Nanobody substitutions at the surface of yeast MTC2

The target was maintenance of telomere capping protein 2 (MTC2) from Saccharomyces cerevisiae. The site considered here was made up mainly of loops and helical segments.

Target sequence: MGDHNLPDFQTCLKFSVTAKKSFLCMYRDSVSKEKLASSMPSTCDIQLKRAINDAYPGGGIKVTVLNSTTASLDSLATTHVKEFEIVIIPDINSLLQPDQAKLVKIMRDCTVAIEKAQSTRIFIGVVHWNNPVQPSGAAKDGDEAGKPAPKTRIFLPTSLRMGAWLKHKFWFACAPPYLDFESSTESSINTRANNSIGMAEEEKQEPESKRSIILNEEANLNDVFVGSTVRRYILDIMVHLRTHRLTYNAKAGGVYTNSLDDVVLLSRLIGLHSGKMFVSPSHVKEASRWYFPMHLELVQRSSMDSSLLYGSDPNLVDEMLEKLAKIKCEEVNEFENPLFLESLVVKNVLSKVVPPV

Starting nanobody sequence: EVQLVESGGRLVRTGGSLRLSCAASGFTFSNYAMGWFRQAPGKEREVVAAISYSGGSTWHADFVKGRFTISRDNAKNTVYLQMNSLKPEDTAVYYCAAGPYFGTLEDWTYDYWGQGTQVTVSS

Computed backbone of the complex, before any changes:
Amino acid sequence: MGDHNLPDFQTCLKFSVTAKKSFLCMYRDSVSKEKLASSMPSTCDIQLKRAINDAYPGGGIKVTVLNSTTASLDSLATTHVKEFEIVIIPDINSLLQPDQAKLVKIMRDCTVAIEKAQSTRIFIGVVHWNNPVQPSGAAKDGDEAGKPAPKTRIFLPTSLRMGAWLKHKFWFACAPPYLDFESSTESSINTRANNSIGMAEEEKQEPESKRSIILNEEANLNDVFVGSTVRRYILDIMVHLRTHRLTYNAKAGGVYTNSLDDVVLLSRLIGLHSGKMFVSPSHVKEASRWYFPMHLELVQRSSMDSSLLYGSDPNLVDEMLEKLAKIKCEEVNEFENPLFLESLVVKNVLSKVVPPV
Amino acid sequence: EVQLVESGGRLVRTGGSLRLSCAASGFTFSNYAMGWFRQAPGKEREVVAAISYSGGSTWHADFVKGRFTISRDNAKNTVYLQMNSLKPEDTAVYYCAAGPYFGTLEDWTYDYWGQGTQVTVSS
């Protein structure tokens, strides 16, 4: 069974604060979108705000919720905050394309400000998603005209409703936070399973001490060694992803040149948090499972498969893609990962690329 | 069954105002981004305005900016196009469209379409 779950929010938050990188949080939309579309506060805002405050108690990080509106984006472009600021965008994939472009410009300006040590503002984009479900046979090819195929799902690559330039501003995607709240009255007395994940039992510290810990973590990160053979291993993974049969060659499979820097940085974080001052191939594999699924661009139909340029039967290629998607449907009844197919491509590449030593 | 029904198109004079409405049924309206498109005789269909499913994100084409305003009322399952300072060049059939995915400005991203309402602007 592959690693088909998104990485956990708490670890992703700590890595992203340390690296000063923005990330996505994936919420499965199992409720009416009317709650999300009415400008009413959503539970994701409350959950994320509490998870951040639990991880960084005592201040030092300002948390701002930015409604996904044109007016909120215009206001954000003109404000600067001297604290470390995390901006939550609760429904980032509801923005129309022109407002996504505005956000890209804002995030680029924030990146420049981080590089110049002028301010630190990172973003958590909340993506709301549903599994696409397509009844095979009813609308497509109809083995029996007008009769839908029973209960078989065809898994298609999930649209995030985000332009490529906006997706590029976020380095990975994570699962929603699990919070051990007393608001659930019956999570109660069976408490060992309800222990907070790592952070709730840490000592509270004064804000200045907490800021000093963040700065020390950043310094330790820069000291994590990345050997040339490990760097070549990352490049080899990237080449295999770009040339994978299921990735769209015209867009380099979604694997751009700057991916190397992000995977190296993430590998350092993973190594450091496993107690190492060096990056191993296993750290690279884990970083690859976090980073690449969100960036991959998969072939969605046989006309995008370059093998057809050499006379392959397009119906055979389409059948192969459908069989691959069906295999995953049968293994996963309800999964929490909109990037499941992309994760399988990454797993396949990692199984074939020989790590150093 | 999904239906989008436009109304409000008529003959108006240059400089006049007109409000188009599009009533939606057969789907959860508040889950859809909405757009207004127009097609003049002999021309390609073009996007006029778009609005996100929450109404918070809006876009208007440069040729109507400042004159037209898209809005929606999710309680009434209706999207509107307020058209002010009308010009003869605004003469076209206006279409309402609904798209549940990323609200690009491309007509092929919209899943459901109305029949259209004729707007004629006389000099």

All structures and binding effects described here came from computational prediction, and none was measured at the bench. Residues were numbered sequentially along each chain, without an antibody numbering scheme. Each trial modified the best design so far, called the reference. The first reference was the starting nanobody, which could not be placed reliably on MTC2.

Trial 1 introduced Gly99Glu + Leu105Tyr into CDR3, the nanobody's third binding loop, where neither original residue had an assignable contact. The variant ranked as poorly as the reference. Its position on the target remained uncertain, and it was set aside.

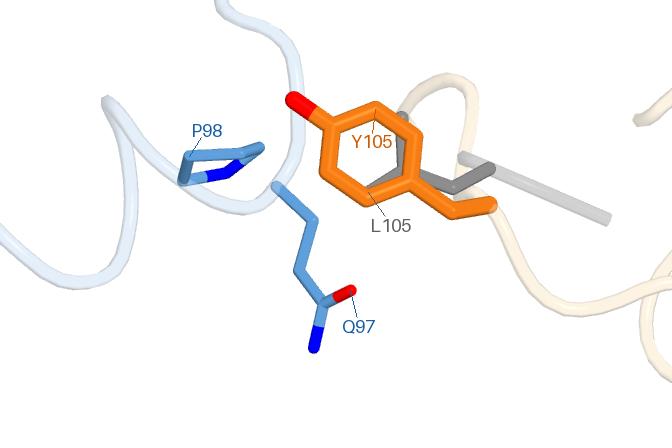
Leu105Tyr is shown beside target Gln97 and Pro98, with the old side chain in gray, the new one in orange and target residues in blue. Only one of the repeated predictions is pictured each time, with dashes for its possible hydrogen bonds; the text counts only contacts that most of the models share.

Trial 2 applied Ser30Arg + Ser57Ile to serines in CDR1 and CDR2, also without known partners. The ranking stayed equally low. The added charge and hydrophobic bulk produced no dependable binding mode, so both serines remained.

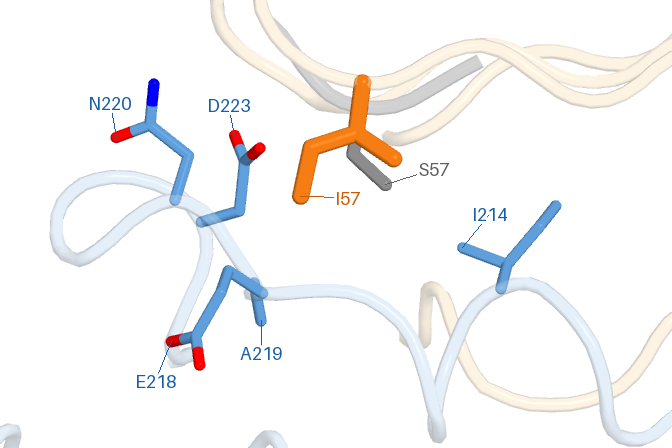
Ser57Ile is shown with target Ile214, Glu218, Ala219, Asn220 and Asp223, the old binder overlaid on the new pose.

In trial 3, Gly99Glu + Gly103Ala replaced CDR3 glycines of the still unplaced nanobody. This design ranked no better or worse. Replacing glycine generally restricts a loop, but no defined interface emerged, and the reference stood.

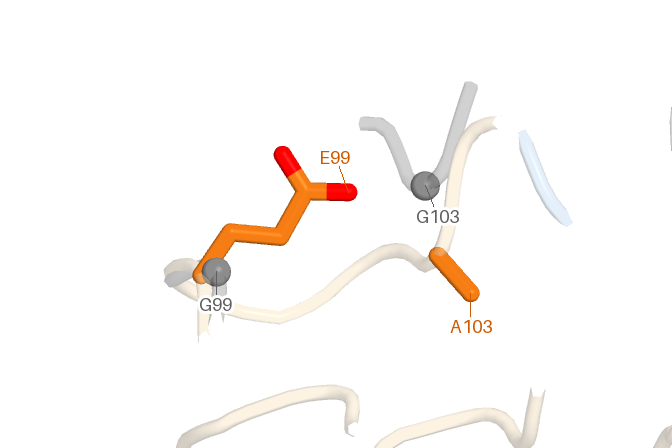
Gly99Glu + Gly103Ala is shown with the old binder overlaid on the new pose and no target residue near enough to draw.

Trial 4 made Gly99Asp + Pro100Glu at adjacent CDR3 positions with no established contacts. Predicted affinity rose, and the variant became the reference. The nanobody now had a credible pose, although Asp99 had no consistent partner and Glu100 only grazed target Arg161. Such sparse contacts did not explain the gain. A changed loop shape or attraction to the arginine may have helped, but the substitutions were not tested separately.

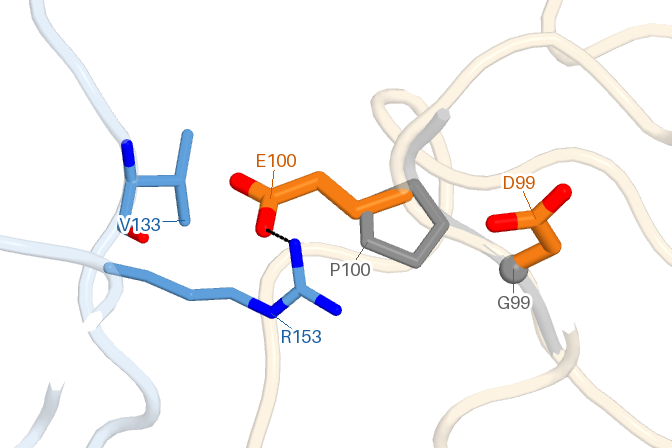
Gly99Asp + Pro100Glu is shown with target Val133 and Arg153, the old binder overlaid on the new pose.

Trial 5 tested Ala50Gly + Asp99Glu + Glu100Pro. Ala50 in CDR2 had rested against target Leu96, Asp99 had lacked a partner, and Glu100 had brushed target Arg161. The design ranked worse and was dropped. It no longer had a reliable placement, possibly because it lost a small hydrophobic contact, changed the shape of CDR3, or both.

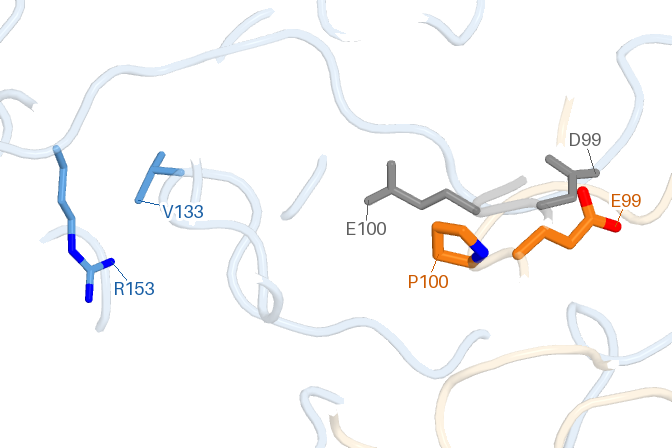
Asp99Glu + Glu100Pro is shown with target Val133 and Arg153.

Trial 6, Ala33Gly + Asp99Glu + Glu100Pro, combined the same CDR3 changes with removal of a CDR1 methyl group that lightly touched target Leu96. Predicted affinity fell, leaving the reference unchanged. The pose again became uncertain, which cast suspicion on the shared CDR3 substitutions without clearing either glycine.

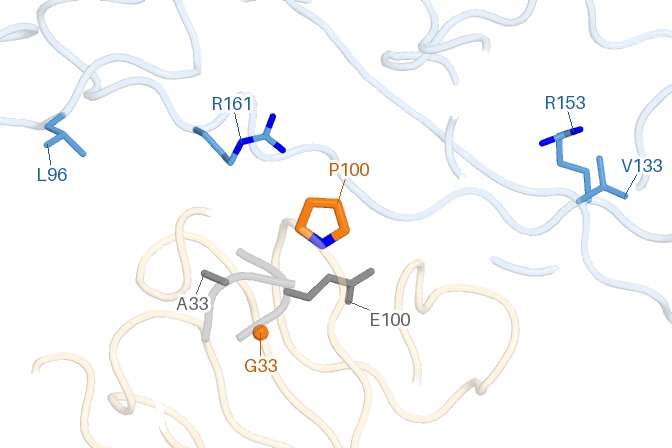
Ala33Gly + Glu100Pro is shown with target Leu96, Val133, Arg153 and Arg161.

Trial 7 altered all three loops with Ala33His + Ser54Arg + Asp111Gln. Ala33 had only just reached target Leu96, Ser54 had skimmed target Asp91 and Ser94, and Asp111 had made no lasting contact. Predicted affinity rose sharply, and all three were carried forward. His33 packed against Leu96, while Arg54 lay along Asp91 and Ser94 and formed salt bridges with target Asp29 and Asp91. Gln111 found no regular partner.

The pose also shifted, adding a backbone hydrogen bond between binder Gly56 and target Thr70, and hydrogen bonds from binder Tyr53 and the Glu100 backbone to target Arg161. Binder Phe102 lost its packing against target Gln97, Arg161 and Met162. Charge pairing and fuller coverage of Leu96 were plausible reasons for the gain, though no single substitution could be credited.

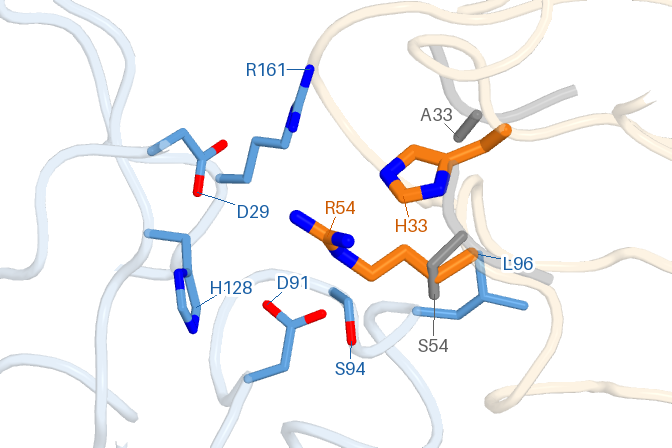
Ala33His + Ser54Arg is shown with target Asp29, Asp91, Ser94, Leu96, His128 and Arg161.

Trial 8 examined Asn31Asp + Thr58Tyr + Thr104Ser. The backbones of Asn31 and Thr58 had hydrogen-bonded to target Arg161 and Thr70, respectively, and Thr104 had leaned on target Gln97. The ranking hardly moved, and the reference was kept. Both backbone bonds survived. Asp31 formed a salt bridge with target Lys33 but approached the like charge of target Asp29. Tyr58 added packing against Thr70, whereas Ser104 scarcely reached Gln97, and a shift in pose removed the bond from binder Tyr53 to Arg161. Gains and losses may have cancelled.

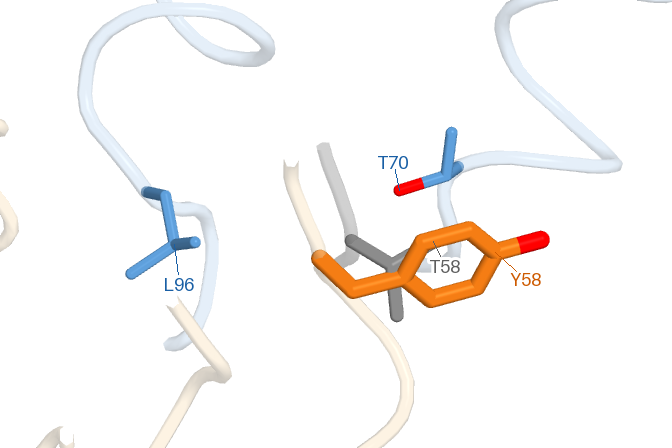
Thr58Tyr is shown with target Thr70 and Leu96.

Trial 9 made Ser30Asp at a CDR1 position with no persistent contact. Predicted affinity was essentially unchanged, and the substitution was not retained. The pose moved and some contacts elsewhere changed, but Asp30 likewise had no steady partner, which probably accounted for its small influence.

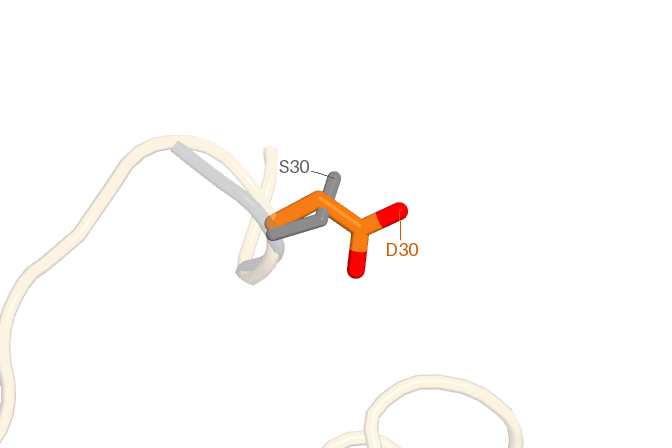
Ser30Asp is shown with the old binder overlaid on the new pose and no target residue within drawing range.

Trial 10 introduced His33Ala + Asp99Glu + Glu100Pro. His33 had covered target Leu96, Asp99 had remained unengaged, and the Glu100 backbone had bonded to target Arg161. The variant ranked worse and was discarded. Ala33 made no stable contact, Pro100 merely brushed Arg161, and the shifted nanobody also lost hydrogen bonds from Tyr53, Gly56 and Ser57. These losses probably outweighed new packing by its Ser52 and Phe102. Unlike in trials 5 and 6, a defined pose survived, perhaps with help from Arg54.

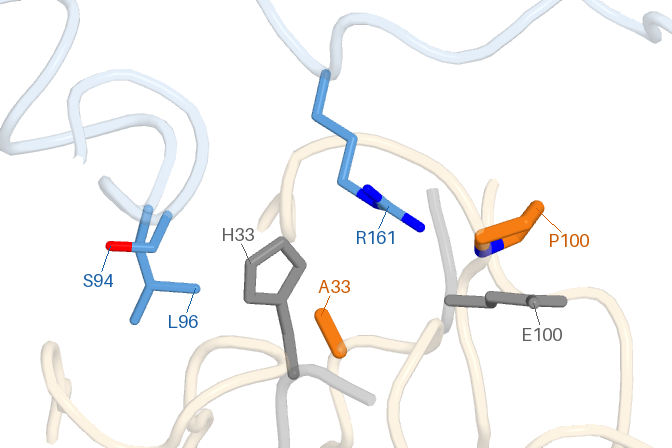
His33Ala + Glu100Pro is shown with target Ser94, Leu96 and Arg161.

In trial 11, Phe102Met changed a CDR3 residue whose only contact was a backbone hydrogen bond to target Gln97. The design ranked better and took over as the reference. Met102 bonded backbone to backbone with Gln97 and settled against target Arg161, Met162 and Gly163, although binder Tyr53 lost its hydrogen bond as the pose adjusted. This gain belonged to a single substitution, and the flexible side chain probably fitted the target loop better than a rigid ring.

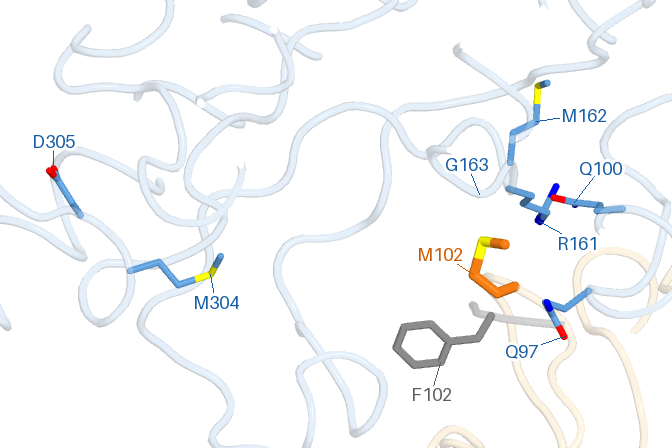
Phe102Met is shown with target residues including Gln97, Gln100, Arg161, Met162 and Gly163.

Trial 12 combined Thr58Ile + Tyr101Leu + Met102Leu. Thr58 had bonded through its backbone to target Thr70, Tyr101 had lain against target Ser159, and Met102 had held the contacts just described. Predicted affinity rose slightly, and the set was adopted. Ile58 and Leu102 preserved their predecessors' contacts, Leu101 only lightly met target Ser159 and Arg161, and binder Ser57 gained packing against target Leu96. The contacts offered no clear cause for the small gain.

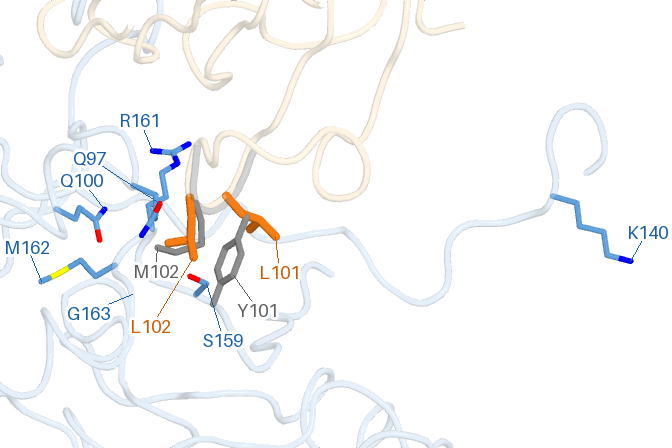
Tyr101Leu + Met102Leu is shown with target residues including Gln97, Ser159, Arg161, Met162 and Gly163.

Trial 13 tested Gly55Gln at a CDR2 position that had no regular partner. It ranked about level with the reference, which was retained. Gln55 hydrogen-bonded to and packed against target Asp91, but neighbouring binder Arg54 lost its packing against target Asp91 and Ser94. The substitution appeared to exchange contacts without a net benefit.

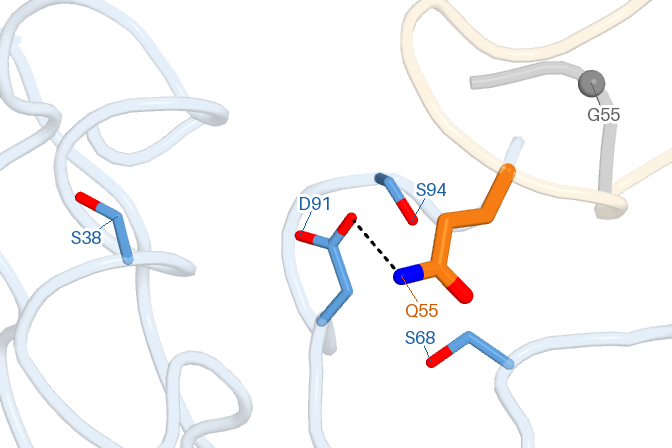
Gly55Gln is shown with target Ser38, Ser68, Asp91 and Ser94.

Trial 14 placed Ala50Trp + Ser57Lys in CDR2. Ala50 had been in marginal contact with target Leu96. Ser57 had nestled against target Leu95 and Leu96, hydrogen-bonding to the Leu96 backbone and to target Asp99. Predicted affinity fell steeply, and the pair was rejected. No trustworthy pose remained. The larger side chains probably crowded the surface around Leu96 and disrupted the serine's bonds, although either substitution alone might have been responsible.

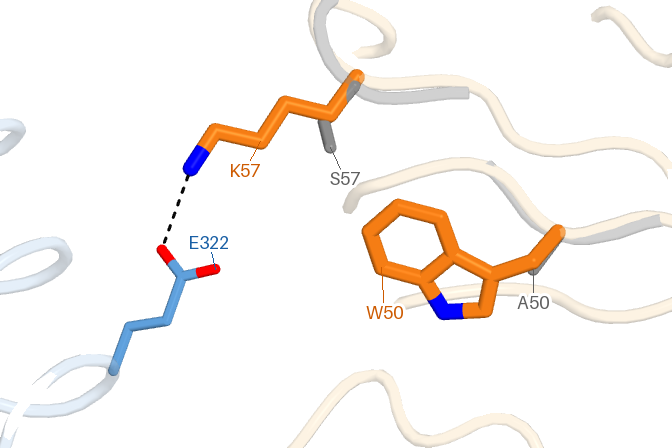
Ala50Trp + Ser57Lys is shown with target Glu322, the old binder overlaid on the new pose.

The best design overall was that of trial 12, which ranked far better than the start and had a confidently predicted interface. It carried Ala33His + Ser54Arg + Thr58Ile + Gly99Asp + Pro100Glu + Tyr101Leu + Phe102Leu + Asp111Gln.

Final nanobody sequence: EVQLVESGGRLVRTGGSLRLSCAASGFTFSNYHMGWFRQAPGKEREVVAAISYRGGSIWHADFVKGRFTISRDNAKNTVYLQMNSLKPEDTAVYYCAADELLGTLEDWTYQYWGQGTQVTVSS

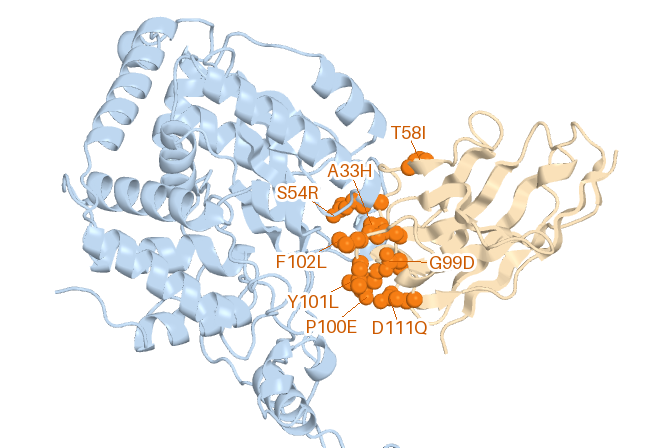
The whole final complex is shown with the target in pale blue, the binder in pale orange and side chains that differ from the start as orange spheres.

Taken together, the predictions favored a binder that engaged two target stretches, Asp91 to Asp99 and Arg161 to Gly163. On the nanobody, they favored histidine at 33 against target Leu96 together with a long, positive arginine at 54 beside target Asp91. In CDR3, they preferred the acidic pair Asp99 and Glu100, and a nonaromatic hydrophobic residue, methionine or leucine, at 102. Unchanged binder residues also carried the modelled interface: Ser52 and Ser57 supplied compact hydrogen-bonding groups, Tyr53 lay against target Ser94 and Arg161, Thr104 met target Gln97, and Trp59 and Leu105 covered target Pro98. Backbone hydrogen bonds came from binder positions 31, 58, 100, 102 and 103.

The predictions disfavored combinations containing Asp99Glu + Glu100Pro, and especially bulky residues introduced together at binder positions 50 and 57. New contacts brought no clear predicted advantage when existing ones were lost in exchange.